Reading a Designed Interface: Mutations at the Surface of an Fe2OG Dioxygenase Domain

The surface covered by this binder is largely greasy, with charge at its margins. One part is a helical face rich in leucine and phenylalanine, with arginines among them. Beside it lie strands that offer aliphatic side chains, a lysine, an aspartate and exposed backbone. The target is an Fe2OG dioxygenase domain-containing protein from the cyanobacterium Okeania sp. SIO1H5, possibly one domain of a longer chain. Enzymes of this family typically use iron and 2-oxoglutarate to oxidize their substrates.

Target sequence: MATLPTRTRSPRDKGKVETLTPYSQGLYGDPLCDILLPRFQPLIERVTECKMHPVTSFARIYGPDSLLKRHTDWFMLELTCSLSVSAEPDRPWPIFLEKDGKELSLELSVGDMVVFRGSEMPHWRTKYEGKRALMVFLHYLDQNGPNAEWKYDKRRFLGSSNVLEKKNGKFVLRSALRRKLSRVMDVLNTKD

The binder is a minibinder of 63 residues.

Starting design: MKERIVRIKVRVKKDEDGREIVVILELKDDEDDDEKGEELVELPFDASELGLKEGDYGKIIIL

Co-folded model of the target and the binder:
Amino acid sequence: MATLPTRTRSPRDKGKVETLTPYSQGLYGDPLCDILLPRFQPLIERVTECKMHPVTSFARIYGPDSLLKRHTDWFMLELTCSLSVSAEPDRPWPIFLEKDGKELSLELSVGDMVVFRGSEMPHWRTKYEGKRALMVFLHYLDQNGPNAEWKYDKRRFLGSSNVLEKKNGKFVLRSALRRKLSRVMDVLNTKD
Amino acid sequence: MKERIVRIKVRVKKDEDGREIVVILELKDDEDDDEKGEELVELPFDASELGLKEGDYGKIIIL
């Protein structure tokens, strides 16, 4: 599998992801990965017995010395399905989770998944000793819960780089073009 | 949600255009015949892009 290109970052990522999972590369809301959200949604709704909204996907390539520091996910990422897509070599790299005060250790082989409430359950991985591992994360939230407005992570649709923002009770579109222009202006303002 | 493990199996089939697609089958707890698994998910990807092969077994751990 070729290295995933870094095309977009989460709107909320202010460098925090690099400190949680060093020596890895991430891809936020990729159209190919986002397509998995509706495909797995019937399973997710069955096991949770809840109507769900998809939020976003993440894909992440881990390399030598990668790890995942202990954390809980952002509040709108209520439920997570973690899919092991590929690994070289295909060897144990457990995920650790804390549930009801007890530590769990799970080994996911390629093709395996784990479903858990990632905004409530602390989770982590220790140092990766393999060459390359690719994980895909699918996030959902309860349609009837307090975070329902975060459907699609406030993007217009799954796979979109455009974000809907709520202003004065109305949703407005924030285009990728505005973000690009803002970056150009920032560079011009700091060319000393 | 109740903790459990869902057993799965990978099948590769061809769509109407002859393209290979990945199908994940759910295996029932008391079935030994994995040929009768029910379709859980169809994925519009080549199996090699997902690191999956025809006939691979897997699991979904529900916490």

In the starting model, the binder's fourth strand ran along the target's strand residues Asp112 to Val115, joined to them by backbone hydrogen bonds. Lys59 in that strand formed a salt bridge with the target's Asp112, while Ile60, Ile61, Ile62 and the terminal Leu63 supplied hydrophobic packing. The binder's third strand and the loop after it covered the target's helical residues Leu32, Leu36, Arg39, Phe40 and Leu43. Met1 sat over the target's Val47, Thr48, Leu79 and Val115. Two further salt bridges, from the binder's Glu3 to the target's Lys99 and from its Glu26 to the target's Arg46, completed the picture.

All of this comes from calculation: the structures and the verdicts on them were predicted, and none was tested in the laboratory. Each candidate below was compared with the incumbent, the best design up to that point, and replaced it only by scoring above it.

1. The first candidate carried glutamate in place of Ile62, in the binder's fourth strand. It fell far below the incumbent, which stayed in place. Ile62 had packed against the target's Val47 and Val115, two aliphatic side chains. With Glu62, the model no longer settled on a trustworthy placement of the binder, so its contacts cannot be read. A likely reason is that a negative charge is poorly suited to a greasy pocket.

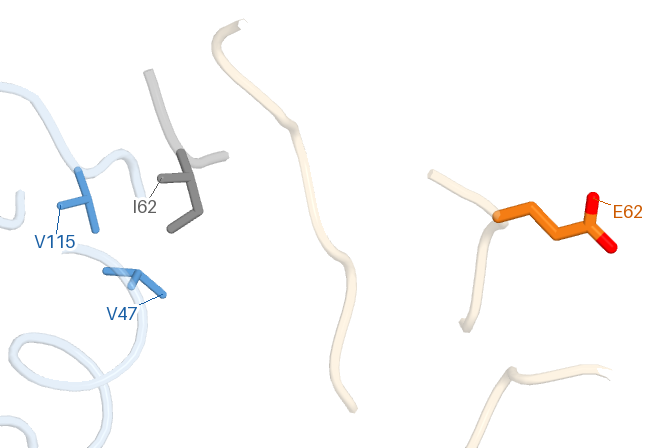
Glutamate in place of Ile62, laid onto the earlier design's pose, with the old side chain in gray, the new one in orange and the target's Val47 and Val115 in blue. Here and below, any dashes link polar atoms that lie close in one sampled model; some don't hold up in repeat predictions, and the text doesn't count them.

2. Next came valine in place of Ile60, two residues earlier in the same strand. The calculation strongly disfavored it, and the incumbent was kept. Ile60 had packed on the target's Met113. Valine is also hydrophobic and only one carbon smaller, yet the binder's placement again became unreliable. Less bulk against Met113 may have contributed, but the contacts do not explain so large a drop.

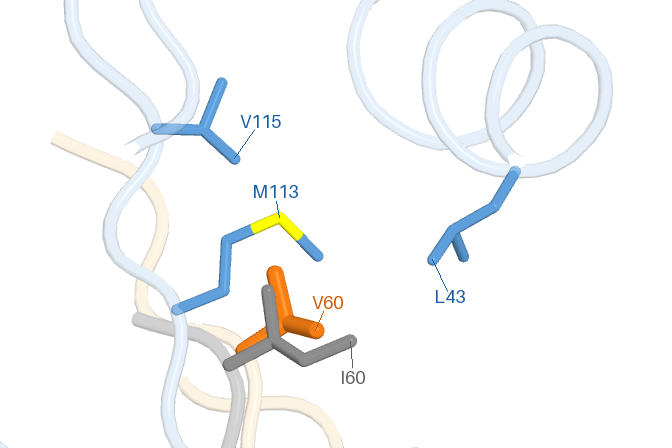
Valine in place of Ile60, with the target's Leu43, Met113 and Val115.

3. The same position then received leucine in place of Ile60. This candidate underperformed in silico, though less severely than the valine version, and was not carried forward. Leu60 kept the packing on the target's Met113 and added contact with the target's Leu43. Leucine matches isoleucine in size and greasiness but branches differently, so side-chain shape may matter here. The contact list alone, which grew, would not have predicted the loss.

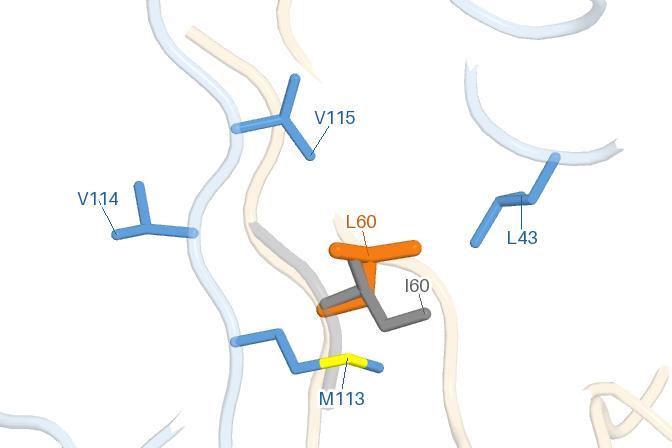
Leucine in place of Ile60, with the target's Leu43, Met113, Val114 and Val115.

4. Glutamine in place of Glu26, in the binder's second strand, scored below the incumbent, which remained the reference. Glu26 had formed a salt bridge with the target's Arg46. Glutamine is similar in size but carries no charge, and Gln26 held no steady contact with the target. The binder's Glu38 picked up a salt bridge to Arg46 instead. Judging by the result, that replacement did not fully compensate for the lost pairing.

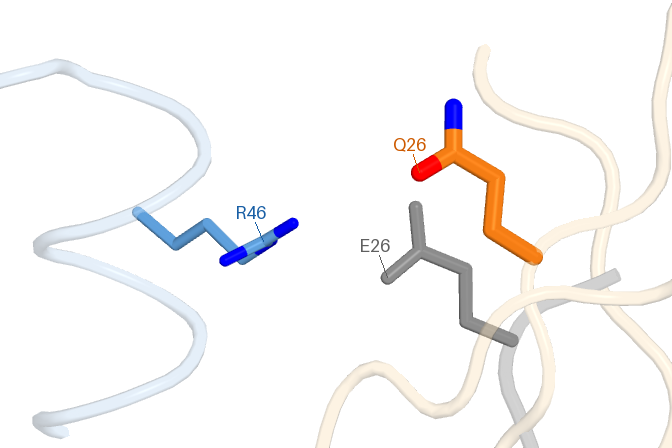
Glutamine in place of Glu26, with the target's Arg46.

5. With tyrosine in place of Arg4, in the binder's first strand, the modelled interface deteriorated, and the incumbent held. Arg4 had packed on the target's Val47, and Tyr4 did the same, so the direct contact was preserved. The binder's pose shifted, however. Val6, Ile8 and Val10 gained packing on the target's Leu43, Phe40 and Val85, while Met1 lost its contacts with Val47, Thr48 and Leu79. The loss around Met1 may have outweighed the gains, but the contacts leave this open.

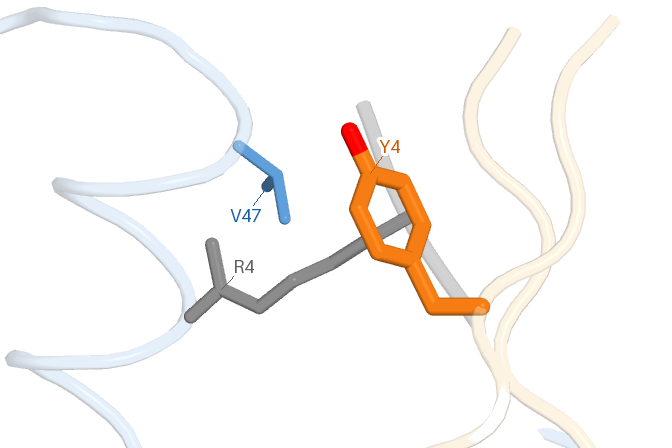
Tyrosine in place of Arg4, with the old binder laid onto the new pose and the target's Val47 shown.

6. Tyrosine in place of Met1, at the very start of the binder chain, was also disfavored by the calculation and was set aside. Met1 had packed on four target residues: Val47, Thr48, Leu79 and Val115. Tyr1 packed on the target's Leu106 instead, and the pose moved. Val6, Ile8 and Val10 gained hydrophobic contacts, but the salt bridges from Glu3 to Lys99 and from Glu26 to Arg46 disappeared, as did the packing of the binder's Leu40 on the target's Leu43. A plausible reading is that the larger, rigid aromatic ring could not take the place of methionine's flexible chain.

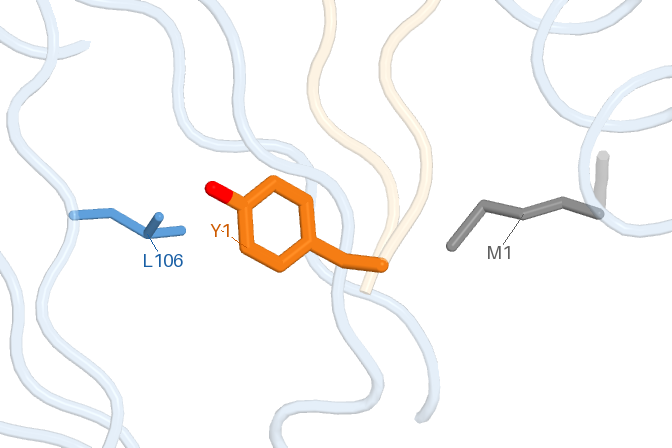
Tyrosine in place of Met1, with the old binder laid onto the new pose and the target's Leu106 shown.

7. Leucine in place of Ile61, in the fourth strand, came out level with the incumbent, so nothing was carried forward. Ile61 had packed on the target's Leu106 and Val114 and shared backbone hydrogen bonds with Met113 and Val115. Leu61 retained all of these and added packing on the target's Leu108. The two side chains are equally large and greasy, which probably explains why the prediction hardly distinguished them.

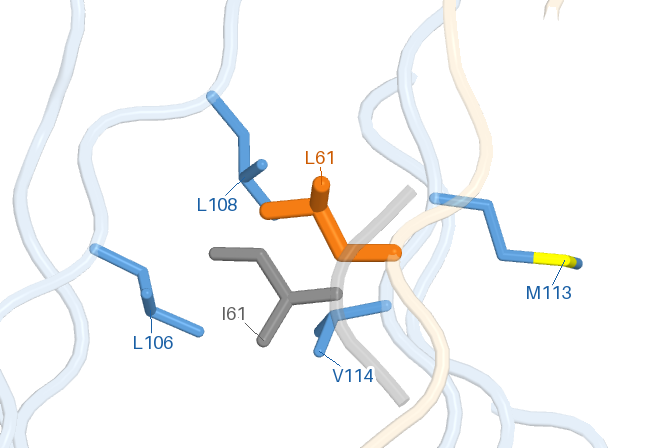
Leucine in place of Ile61, with the target's Leu106, Leu108, Met113 and Val114.

8. Isoleucine in place of Lys59, at the head of the same run of residues, scored far below the incumbent and was dropped. Lys59 had formed a salt bridge with the target's Asp112, along with backbone hydrogen bonds to Asp112 and Met113. Ile59 had none of these. It packed on the target's Leu43 and Met113 in a different overall pose. The likely cause is that an uncharged side chain cannot pair with the aspartate.

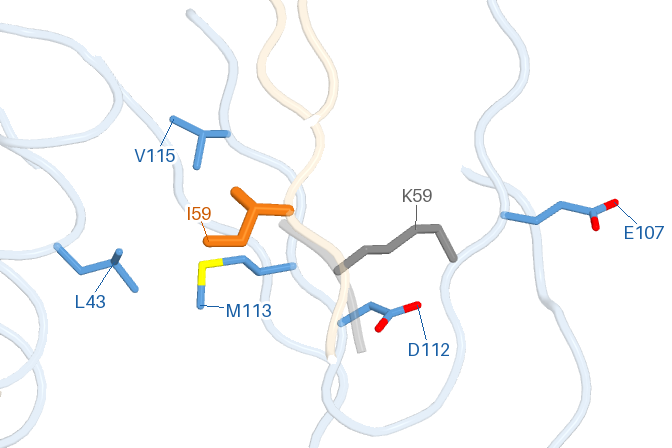
Isoleucine in place of Lys59, with the target's Leu43, Glu107, Asp112, Met113 and Val115.

9. Isoleucine in place of Val6, in the first strand, outperformed the incumbent in silico and became the new one. Val6 had made no steady contact with the target. Ile6, one carbon larger, reached far enough to graze the target's Leu43, Arg46 and Val47. These touches are light, so the extra hydrophobic surface is only a tentative explanation for the gain.

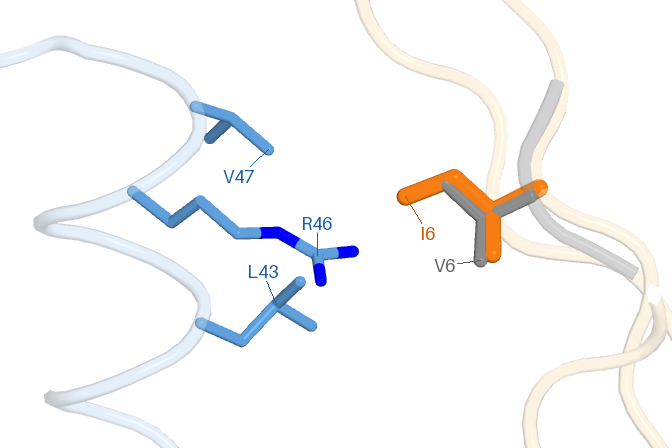
Isoleucine in place of Val6, with the target's Leu43, Arg46 and Val47.

10. On this updated design, valine in place of Ile61 scored below the incumbent, and Ile61 was retained. The backbone hydrogen bonds to the target's Met113 and Val115 survived, as did packing on Leu106, but contact with the target's Val114 was lost. The pose also shifted, and Met1 moved from Val47, Thr48 and Leu79 to the target's Lys99 and Leu104. Valine's smaller side chain probably filled the site less well than isoleucine or the leucine tried earlier.

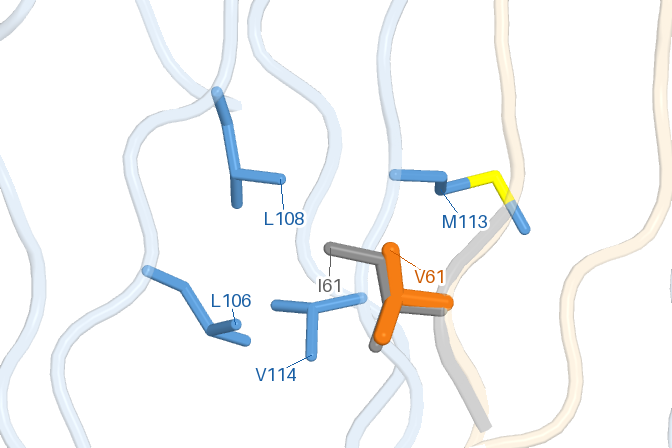
Valine in place of Ile61, with the target's Leu106, Leu108, Met113 and Val114.

11. Glutamate in place of Leu43, in the binder's third strand, was heavily disfavored by the calculation, leaving the incumbent unchanged. The binder's Leu43 had packed on the target's Phe40. With Glu43, the predicted placement could no longer be trusted, and no contacts can be read from it. A charged group facing an aromatic, hydrophobic neighbor is the probable problem.

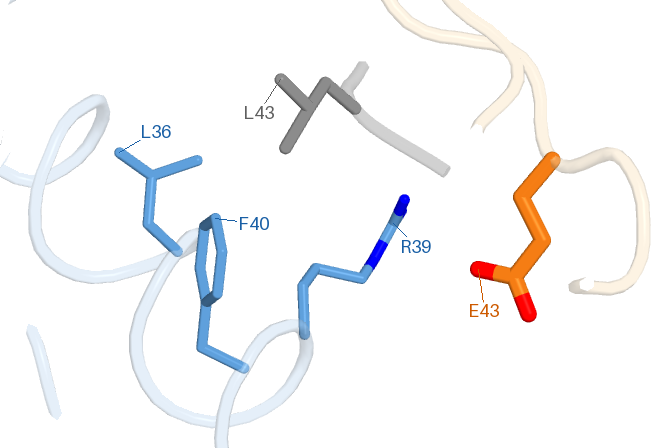
Glutamate in place of Leu43, laid onto the earlier design's pose, with the target's Leu36, Arg39 and Phe40.

12. Histidine in place of Gly58, just before Lys59, left the predicted score essentially where it was, and the incumbent stayed. Gly58 had only brushed the target's Asp112. The side chain of His58 formed a hydrogen bond to the backbone of the target's Val110 and packed on Gly111. Meanwhile Met1 gave up Val47, Thr48 and Leu79 for the target's Lys99. The new polar contact and the lost packing may have offset each other.

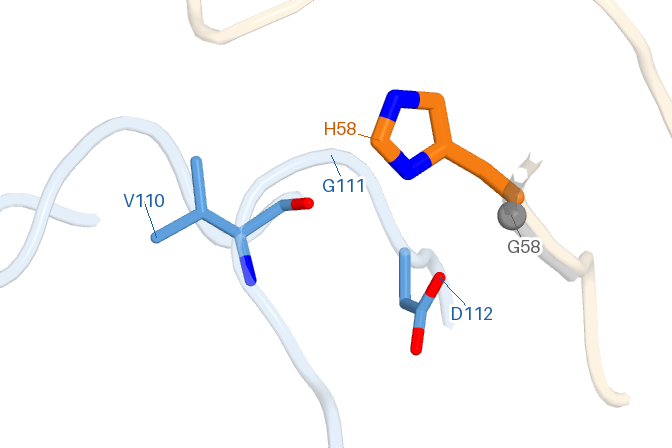
Histidine in place of Gly58, with the target's Val110, Gly111 and Asp112.

13. Leucine in place of Val41, in the third strand, also matched the incumbent without surpassing it, and Val41 remained. Val41 had packed on the target's Arg39 and Phe40, whereas Leu41 kept only the contact with Phe40. Both side chains are aliphatic, and the site appears to tolerate either.

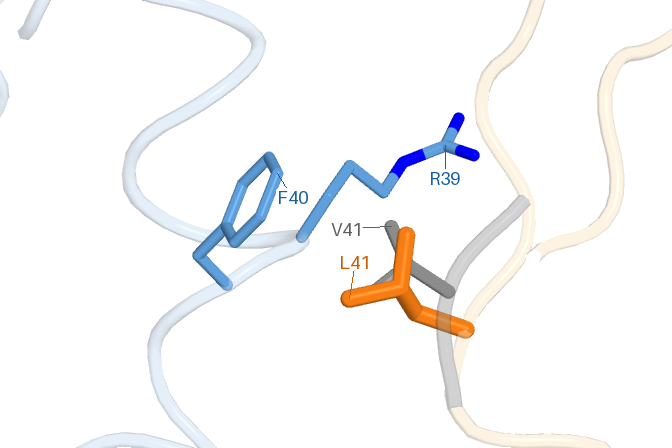
Leucine in place of Val41, with the target's Arg39 and Phe40.

14. Tyrosine in place of Leu52, in a binder loop, was favored by the calculation and was carried forward as the incumbent. Leu52 had only skimmed the target's Val110 and Gly111, while Tyr52 packed on both more firmly. Elsewhere, the binder's Phe45 and Glu49 gained contact with the target's Met185. The broad aromatic ring offers more surface than leucine, which probably helped.

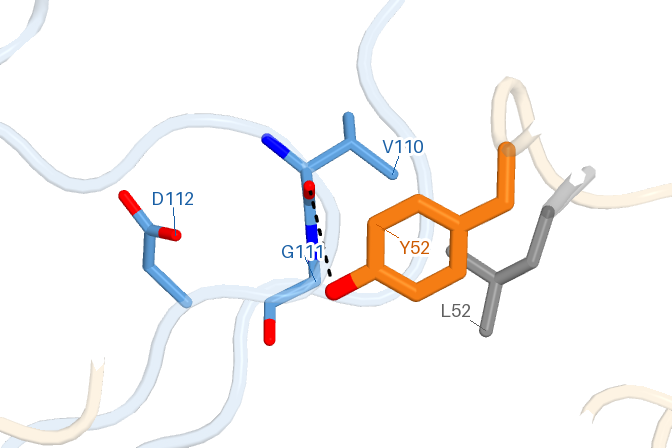
Tyrosine in place of Leu52, with the target's Val110, Gly111 and Asp112.

15. In the same loop region, phenylalanine in place of Glu49 scored above the incumbent and took over that role. Glu49 had packed on the target's Met185. Phe49 turned to the target's helical residues Leu32 and Cys33 instead. Around it, the binder's Asp46 gained packing on the target's Ile35, and Leu50 on Leu36 and Leu83, while Phe45 lost Leu32 and Met185. Exchanging a charged side chain for an aromatic one beside hydrophobic residues is a reasonable explanation.

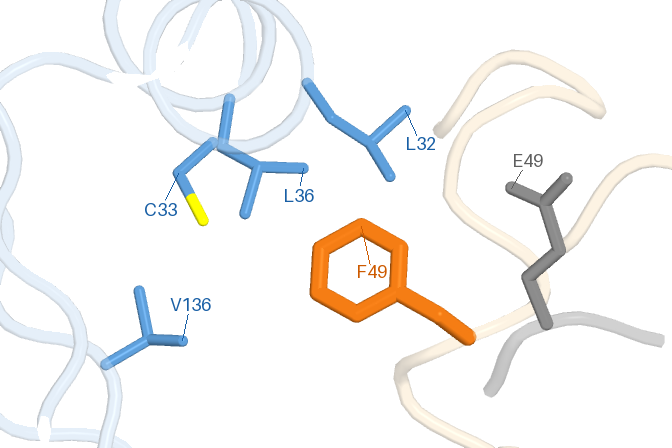
Phenylalanine in place of Glu49, with the old binder laid onto the new pose and the target's Leu32, Cys33, Leu36 and Val136 shown.

16. Methionine in place of the binder's Leu43 underperformed against this incumbent, and Leu43 was kept. Both side chains packed on the target's Phe40, so the listed contacts do not account for the drop. Methionine's greater flexibility may make it a less settled partner, but that is only a guess.

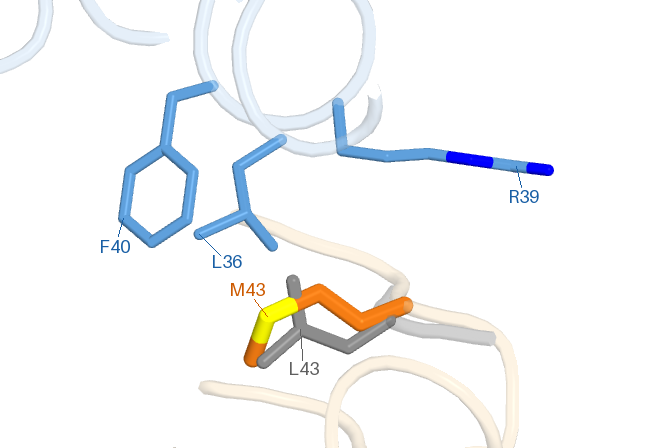
Methionine in place of the binder's Leu43, with the target's Leu36, Arg39 and Phe40.

17. With arginine in place of Lys59, the modelled interface deteriorated, so the lysine stayed. Arg59 preserved the salt bridge to the target's Asp112 and the backbone hydrogen bonds, and its side chain added a hydrogen bond to the backbone of the target's Glu107. At the same time, Met1 lost its packing on Val47, Thr48 and Leu79. Positive charge was evidently not the whole requirement. Arginine's greater bulk may have disturbed the surrounding fit.

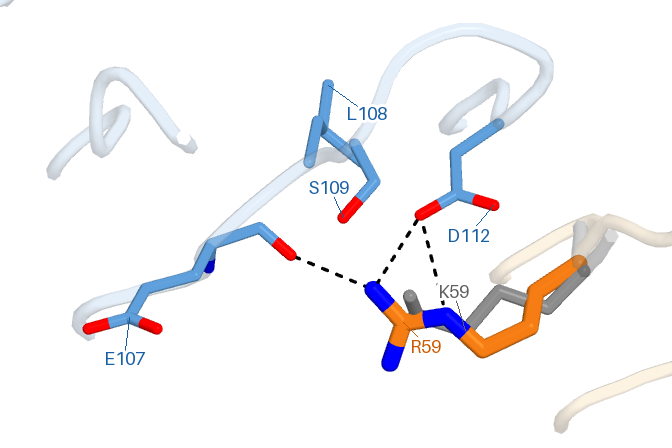
Arginine in place of Lys59, with the target's Glu107, Leu108, Ser109 and Asp112.

18. Valine in place of Gly58 scored below the incumbent and was not adopted. Gly58 had lightly touched the target's Asp112, and Val58 packed on Gly111 instead. Unlike histidine at this position, valine has no polar group with which to form a hydrogen bond, so its added bulk may have brought too little in return.

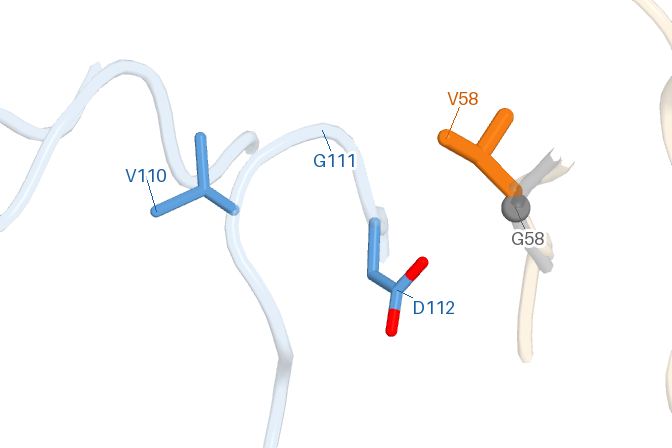
Valine in place of Gly58, with the target's Val110, Gly111 and Asp112.

The best design overall was therefore the incumbent established by candidate 15. It combines isoleucine in place of Val6, tyrosine in place of Leu52 and phenylalanine in place of Glu49, and it scored far above the starting design in silico.

Final design: MKERIIRIKVRVKKDEDGREIVVILELKDDEDDDEKGEELVELPFDASFLGYKEGDYGKIIIL

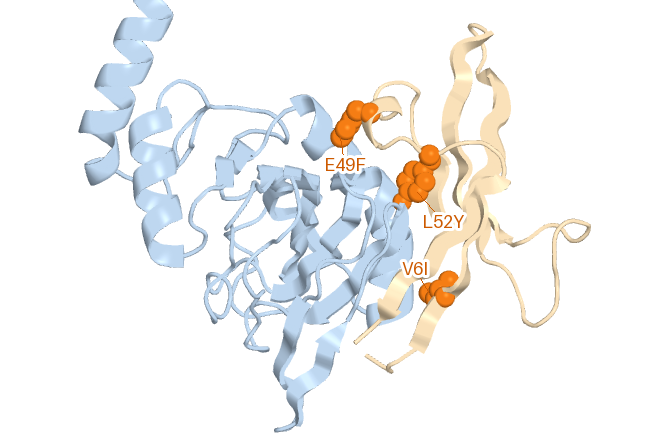
The whole final complex, with the target in pale blue, the binder in pale orange and the side chains that differ from the start as orange spheres.

For this target, the predictions favor a binder whose fourth strand stays close to the original. Position 59 calls for lysine opposite the target's Asp112: isoleucine lost the charge pairing, and arginine kept it yet still scored lower. Position 60 favors isoleucine over both valine and leucine. Position 61 accepts isoleucine or leucine, but valine appears too small. At position 62, isoleucine suits the target's Val47 and Val115, and glutamate should be avoided.

Facing the target's helices, position 43 favors leucine, with methionine weaker and glutamate much worse, while position 41 takes valine or leucine equally well. Phenylalanine at 49 and tyrosine at 52 are the favored loop residues, and isoleucine is preferred at 6, although its contacts are light. Glutamate at 26 is worth keeping for the target's Arg46. Methionine at 1 and arginine at 4 each outscored tyrosine. Glycine at 58 can give way to histidine without predicted loss, but not to valine.

The broader lesson is to match greasy side chains to greasy patches, keep charge where it meets its opposite, and treat shape as seriously as polarity. Contact lists are an incomplete guide, since several candidates gained contacts and still scored lower.